# Reading an antibody interface on a Prevotellaceae ATPase

The starting design is an antibody Fv that sits across a helix of a Prevotellaceae ATPase, possibly a single domain of that protein. Every structure and binding effect here is a computational prediction, with no experimental measurement behind it.

Target: MQIDLLIDRADDAVNVCEMKFYKAPYAVTKGYAQVQNSRLQALEEKNPAKTFLLTYVGNSELVSNEYSDIFRASVTLDDLFI

Starting design: VH: EVQLVESGGGLVQPKGSLKLSCAASGFYFDLTWMNWVRQAPGKGLEWVARINTKVNDYVTYYADSVKDRFTISRDDSQSMLYLQMNNLKTEDTAMYYCVRGYSAYWGQGTSVTVSS VL: DIQMTQSPASLSASVGETVTITCRASGNIGDSLAWFQQKQGKSPQLLVYNADTLLDGVPSRFSGSGSGTQYSLKINSLQPEDFGSYYCQHTDDTSLTFGGGTKLEIK

Predicted starting complex, target first:
Amino acid sequence: MQIDLLIDRADDAVNVCEMKFYKAPYAVTKGYAQVQNSRLQALEEKNPAKTFLLTYVGNSELVSNEYSDIFRASVTLDDLFI
Amino acid sequence: EVQLVESGGGLVQPKGSLKLSCAASGFYFDLTWMNWVRQAPGKGLEWVARINTKVNDYVTYYADSVKDRFTISRDDSQSMLYLQMNNLKTEDTAMYYCVRGYSAYWGQGTSVTVSS
Amino acid sequence: DIQMTQSPASLSASVGETVTITCRASGNIGDSLAWFQQKQGKSPQLLVYNADTLLDGVPSRFSGSGSGTQYSLKINSLQPEDFGSYYCQHTDDTSLTFGGGTKLEIK
Repeated sequence: MQIDLLIDRADDAVNVCEMKFYKAPYAVTKGYAQVQNSRLQALEEKNPAKTFLLTYVGNSELVSNEYSDIFRASVTLDDLFI
Repeated sequence: EVQLVESGGGLVQPKGSLKLSCAASGFYFDLTWMNWVRQAPGKGLEWVARINTKVNDYVTYYADSVKDRFTISRDDSQSMLYLQMNNLKTEDTAMYYCVRGYSAYWGQGTSVTVSS
Repeated sequence: DIQMTQSPASLSASVGETVTITCRASGNIGDSLAWFQQKQGKSPQLLVYNADTLLDGVPSRFSGSGSGTQYSLKINSLQPEDFGSYYCQHTDDTSLTFGGGTKLEIK
């Protein structure tokens, strides 16, 4: 199991951060989206009053496609070092 | 705040049809399983159906008692959950609850009465 | 399929007493068990999840315990607002399974 970062927010939402450092724009596949949604559902099972959402952290842009909305937020490396 | 508001219940004759709705707000509806649970008057809780998310192909599961008669569906753009109930029987008489994911949040229910 | 056997079906007790409700699973459910309270005319409300974790805002006089196939809800020092029906629930990948319920009545 790989855990990159969890940010527990005051509004009962939890950001599950996925870090990806590719030199080209990242395109979400259906298989990846399914795995991540199942992971978020397993987290909700263990904390049923919380809402879990996926946050992209990377140095390349996220390609907009029919699966990219599995990420509800995105952050660049530059944003982390400001 | 999480809110789940059911509607569409009423009185219907046997073999009739009815469509229930649940308006959801206050959470990321499109990321969670959604369920219908019912309770016949004076009886216990009975799970009816559940539906997964778009990325999981909206996979559905049904209790044996309603399989092939009821259809659960969702509209993620409007945060709506539905239950199409066909070929209704008197034993389908119950309060129907919209339930998020792992049952932390329940609506107040909508009443269905199947009677001649 | 897992079956949930809840006991007792009804229970009479006085304010201030301590009561225990049990739920037995037909197979190991890995602590995937929740407890709900339902007051007359209201929807069920979650009390305990993961067998022993109290939902925020639920009074500490409620506690869940158990493992494997045997689980219990204990209510210490009953208050007037605790009377009503209680249900255990197990969730797996395909379905939800409720126990038959326990009606807790004032003696």

Binder residues are marked HC (heavy chain) or LC (light chain) and numbered sequentially along each chain; unmarked residues are the target's.

HC Thr53 and HC Asn56 hydrogen-bond to Asn37 on the helix, while HC Tyr28 and HC Leu31 rest on nearby strand residue Leu53. HC Asp57, HC Asp30 and HC Arg100 form salt bridges with Lys30, Arg72 and Glu44, respectively. Past the helix, LC Tyr49 meets Pro48.

Each mutant is compared with the baseline, the best design so far, and its replacements carry forward only if it ranks better.

## The helix and neighboring strand

The first mutant, HC L31V with HC R100H and LC Y49S, ranks worse. Valine keeps the backbone hydrogen bond to Asn37 but no longer reaches Leu53 or Arg72. Histidine gives up arginine's salt bridge and hydrogen bonds, while serine still touches Pro48. Either HC loss could be responsible.

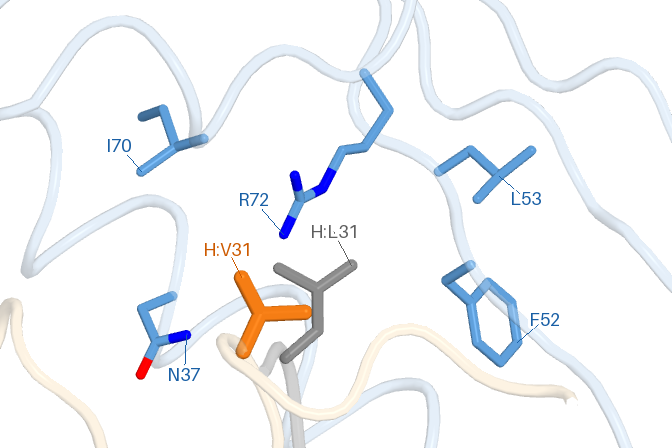
HC L31V near Asn37, Leu53 and Arg72, with the old side chain gray, the new one orange and target residues blue. In every panel, a dashed line is a polar contact in that particular model; the text counts only contacts that most of the models share.

Combining HC N56Q, HC Y102D and LC T91D is expected to hurt greatly. No reliable pose emerges, so new contacts are unknown. HC Tyr102 lies against Glu44 and Glu45 in the baseline, and LC Thr91 grazes Glu45, so both aspartates plausibly meet repulsion.

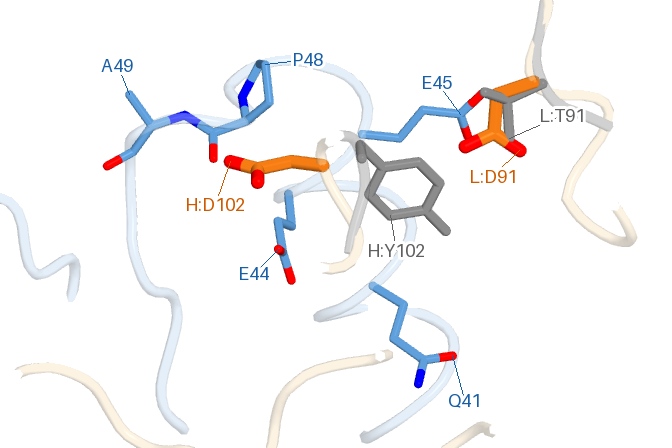
HC Y102D and LC T91D, overlaid on the baseline pose near Glu44 and Glu45.

With HC Y28N, HC N56H and HC G101K, predicted affinity is about unchanged. Asparagine trades strand packing for hydrogen bonds to Arg72 and the Phe52 backbone. Histidine bonds to Gln34 and Ser38 instead of Asn37. Lysine pairs with Glu45, but HC Arg100 loses Glu44, so gains and losses may cancel.

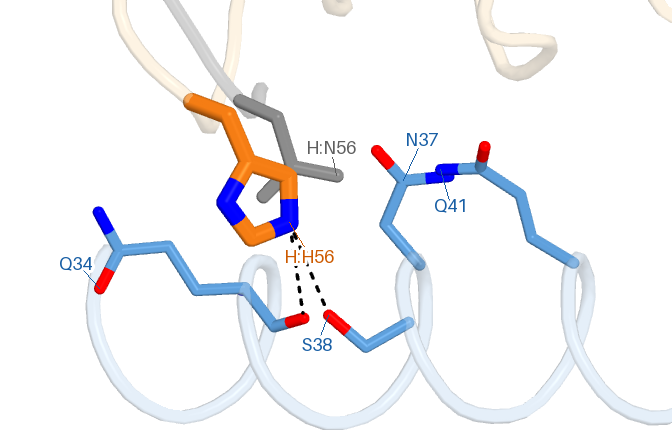
HC N56H beside Gln34, Asn37 and Ser38.

HC F27M, HC L31F and HC Y102S together rank level with the baseline. Phenylalanine leaves Leu53 but spreads over Asn37, Asp69, Ile70 and Arg72, and serine hydrogen-bonds to Glu44. Methionine makes no lasting contact, and the HC Asp30 salt bridge disappears.

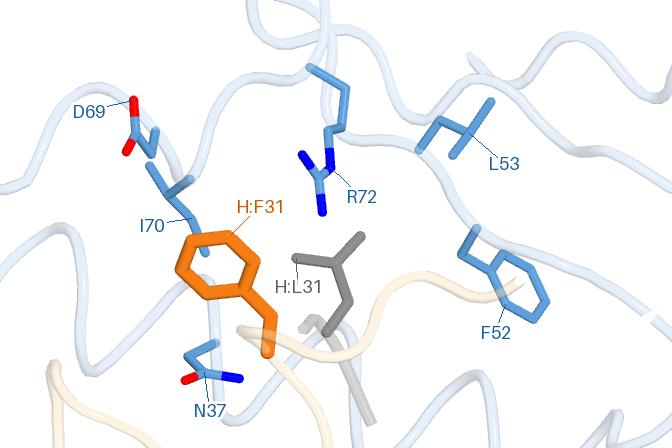
HC L31F among Asn37, Asp69, Ile70 and Arg72.

The mutant carrying HC T32S, HC D57F and HC Y102K underperforms badly in silico, and its placement is uncertain. Phenylalanine cannot replace aspartate's salt bridge to Lys30. Lysine might seem suited to the glutamates, but any benefit fails to rescue this combination.

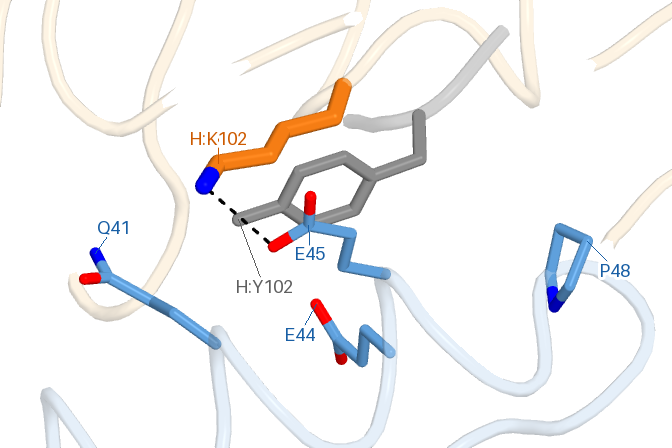
HC Y102K near Glu44 and Glu45.

Predicted affinity decreases sharply with HC Y28R, HC T53L and LC L55Y. The model finds no dependable pose. Leucine lacks the hydroxyl that bonds to Asn37, and arginine would bring positive charge near Arg72; either could contribute.

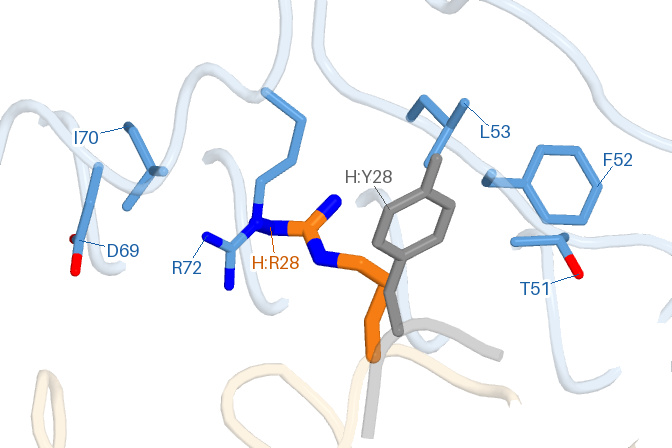
HC Y28R near Thr51, Leu53 and Arg72.

HC L31R, HC N56S and LC Y49G give what is expected to be a much weaker binder. Its pose is unresolved. Arginine may fit poorly where leucine lies against Leu53 and Arg72, and glycine removes the ring covering Pro48.

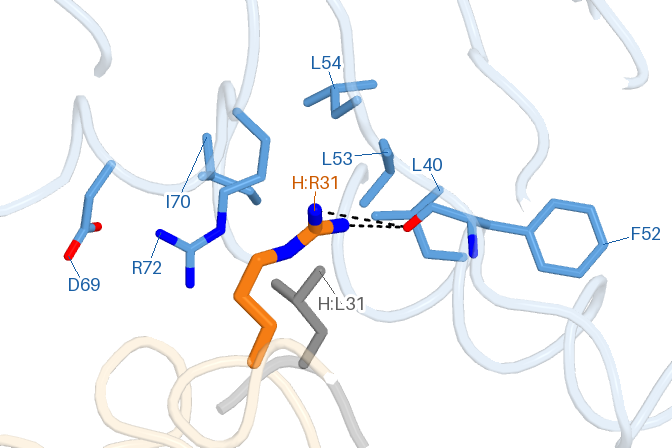
HC L31R near Leu53, Ile70 and Arg72.

Next, HC Y28E, HC L31V and HC T32K underperform in silico. Glutamate touches Leu53 and Arg72 without forming a salt bridge, whereas lysine gains one with Glu44. Valine again loses leucine's packing, which the new charge pair apparently cannot offset.

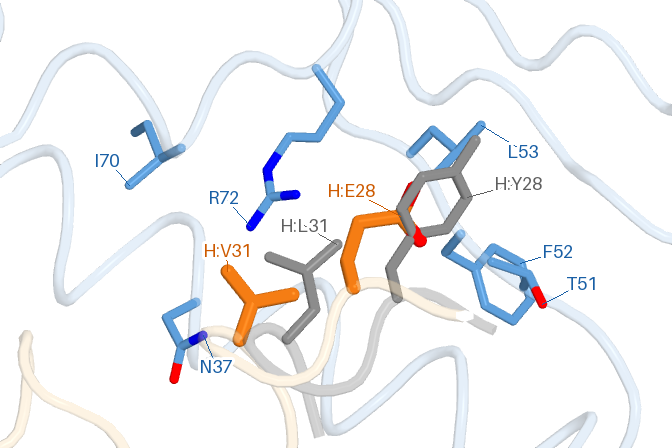
HC L31V and HC Y28E near Asn37, Leu53 and Arg72.

## Both ends of the helix

A mutant with HC Y28T, HC Y102F and LC N50S outperforms the baseline in silico, and all its replacements carry forward. Threonine rests on Arg72 rather than Thr51 and Leu53, as HC Leu31 shifts from Leu53 to Ile70. Phenylalanine keeps tyrosine's packing on the glutamates, suggesting the hydroxyl is dispensable. Serine loses the bond to the Lys46 backbone, but LC Tyr49 now leans on Lys46. No single replacement can take the credit.

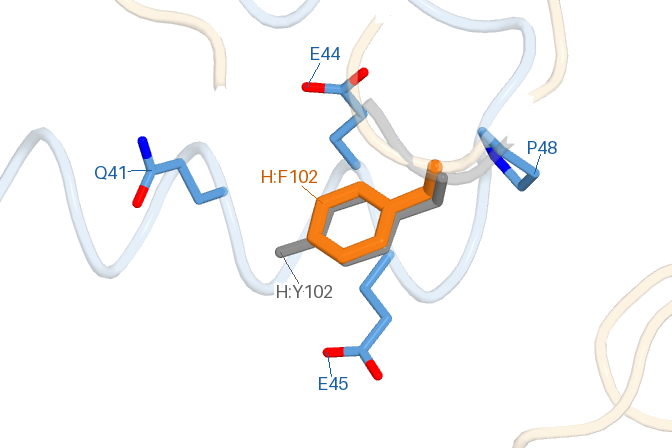
HC Y102F against Glu44 and Glu45.

Adding HC V55A, HC G101Y and LC L55F increases predicted affinity, and this mutant becomes the baseline. Alanine keeps Ala33 and Gln34 but releases Asn37 and Tyr67. Tyrosine packs against Gln41, where glycine offered no side chain, and phenylalanine reaches Pro48, a good partner for aromatic rings. HC Trp33 gains contacts with Asn37 and Ser38, so a closer overall fit may explain the result.

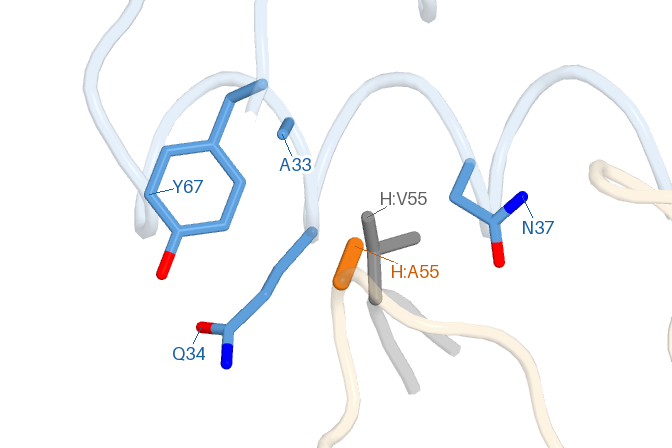
HC V55A beside Ala33, Gln34, Asn37 and Tyr67.

HC T32N, HC R100F and LC S50E rank far worse. The complex cannot be modelled with confidence. Phenylalanine cannot keep the salt bridge to Glu44, and the new glutamate would sit near Glu45, both plausible electrostatic costs.

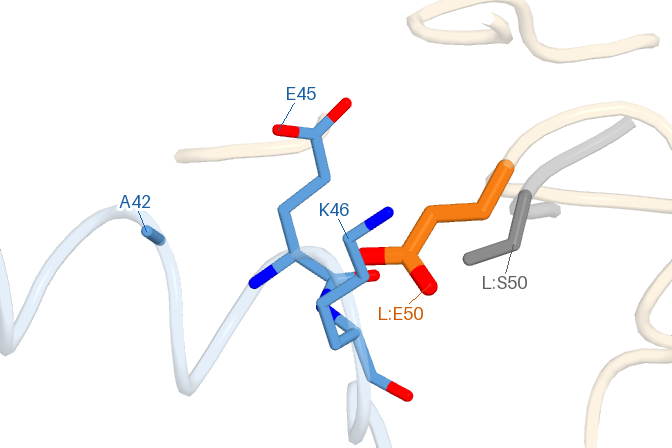
LC S50E, overlaid on the baseline pose near Glu45 and Lys46.

Together, HC F102A, LC Y49L and LC S50G are expected to hurt severely. No trustworthy pose remains. The first two remove rings that flank Pro48 and also touch Glu45 or Lys46, probably leaving that corner poorly covered.

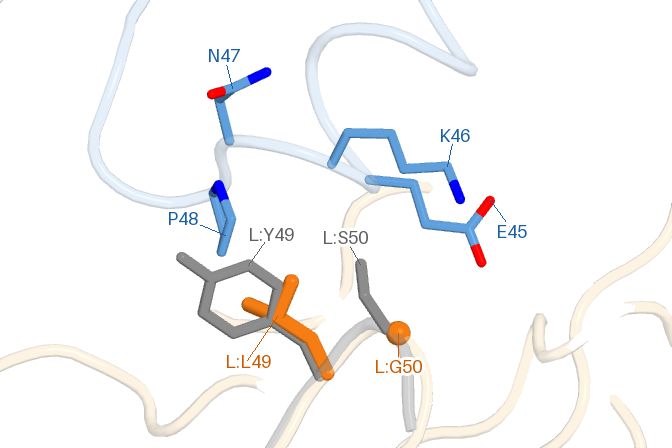
LC Y49L and LC S50G, overlaid on the baseline pose near Lys46 and Pro48.

## The Ile70 patch and surrounding charges

For HC L31V, HC T53S and HC Y101G, predicted affinity decreases steeply. Valine keeps its backbone bonds but loses Leu40, Ile70 and Arg72. Serine still bonds to Asn37 without packing on it, glycine abandons Gln41, and HC Trp33 loses several contacts. Retained hydrogen bonds seem insufficient without the surrounding packing.

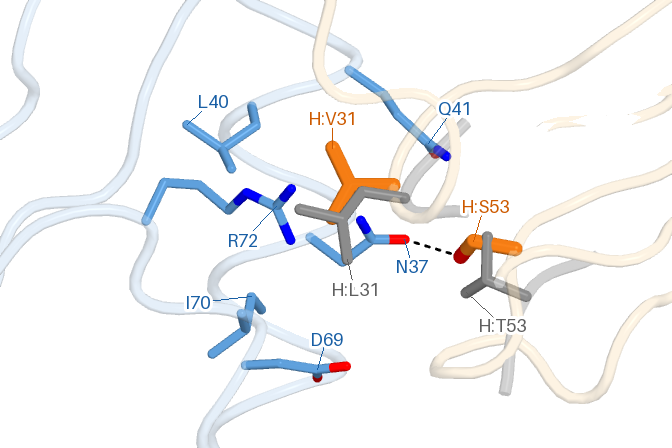
HC L31V and HC T53S near Asn37, Leu40, Ile70 and Arg72.

The combination of HC L31G, HC D57N and LC T91N underperforms by a wide margin in silico. Glycine sheds all of leucine's packing, and the Lys30 salt bridge becomes a neutral hydrogen bond. LC Asn91, like threonine, only brushes Glu45, so the HC changes are the likelier causes.

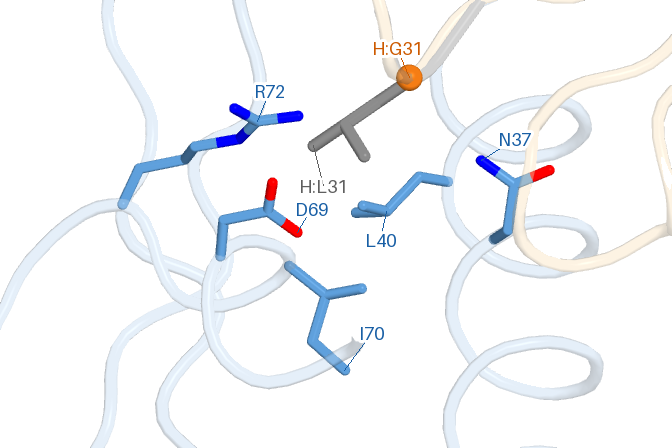
HC L31G near Leu40, Ile70 and Arg72.

With HC T28I, HC K54L and LC S50P, the design is expected to be a far weaker binder. Its orientation is uncertain. In the baseline, HC Lys54 pairs with Asp69 and bonds to the Glu66 backbone, which leucine's side chain cannot do. Proline may also distort its loop.

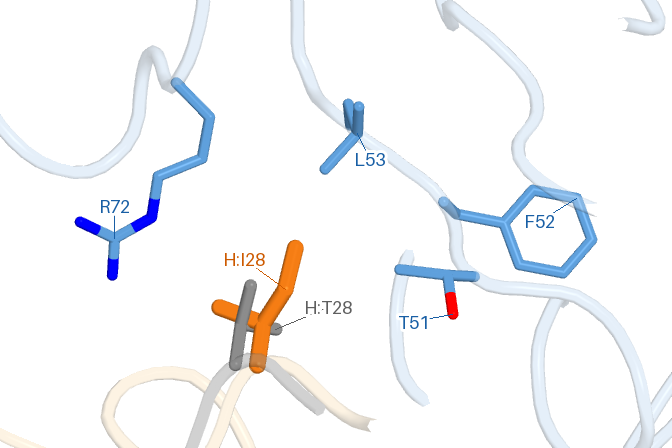
HC T28I near Thr51, Leu53 and Arg72.

HC T32R, LC S32R and LC T91D rank much worse. The arginines turn a marginal contact and a hydrogen bond into salt bridges with Glu44 and Glu45, and aspartate makes no stable contact. Meanwhile HC Trp33 loses its Ser38 packing and backbone bond to Gln41, and LC Asp31 loses its salt bridge to Lys46. The long side chains may disturb the fit, though these contacts hardly explain so large a drop.

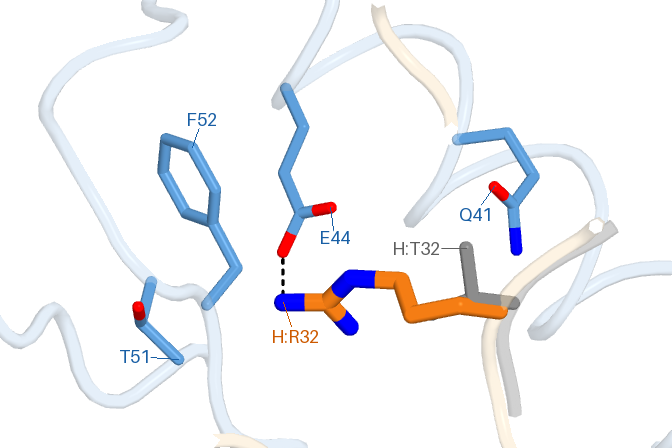
HC T32R near Gln41 and Glu44.

Predicted affinity decreases with HC F102Y, HC Y105L and LC F55Y. Both new tyrosines preserve the earlier packing, HC Tyr102 also touches Glu44, and leucine loses only faint contact with Pro48 and Ala49. The contacts leave this outcome unexplained.

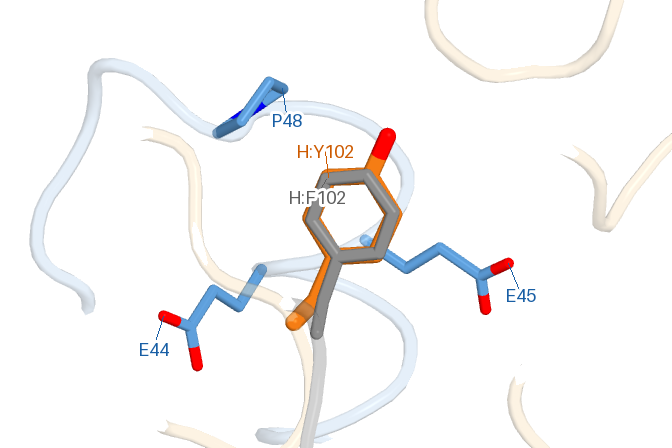
HC F102Y beside Glu44, Glu45 and Pro48.

## What the target wants from a binder

The best design carries HC Y28T, HC V55A, HC G101Y, HC Y102F, LC N50S and LC L55F. It ranks far better than the start, with a moderately confident predicted interface.

Final design: VH: EVQLVESGGGLVQPKGSLKLSCAASGFTFDLTWMNWVRQAPGKGLEWVARINTKANDYVTYYADSVKDRFTISRDDSQSMLYLQMNNLKTEDTAMYYCVRYFSAYWGQGTSVTVSS VL: DIQMTQSPASLSASVGETVTITCRASGNIGDSLAWFQQKQGKSPQLLVYSADTLFDGVPSRFSGSGSGTQYSLKINSLQPEDFGSYYCQHTDDTSLTFGGGTKLEIK

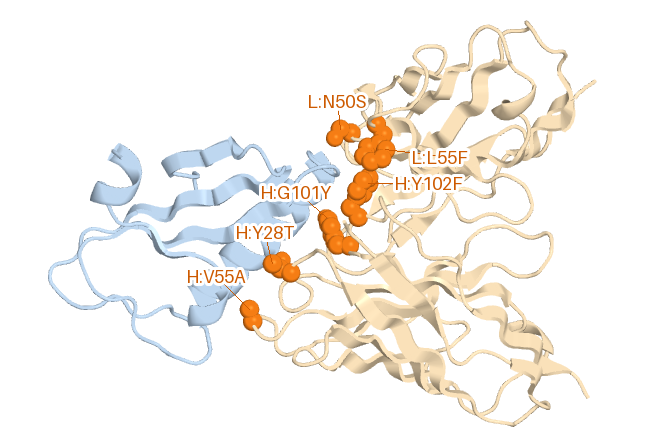
The final complex, with the target pale blue, the binder pale orange and side chains that differ from the start as orange spheres.

Because replacements come in groups, preferences at single positions are inferences. The predictions favor a sizeable hydrophobic side chain at HC 31, with leucine covering Leu40, Ile70 and Arg72. Along the helix, they favor HC Trp33 and HC Thr53 bonding to Asn37, a small alanine at HC 55 and tyrosine at HC 101 against Gln41. Around Pro48 they favor rings at HC 102, LC 49 and LC 55, although serine at HC 102 is tolerated in one combination.

They also favor keeping the existing charge pairs: HC Asp57 with Lys30, HC Lys54 with Asp69, HC Asp30 with Arg72, HC Arg100 with Glu44 and LC Asp31 with Lys46. They argue against shrinking or charging HC 31, placing acids near Glu44 and Glu45, and adding long basic residues at HC 32, even where a salt bridge forms.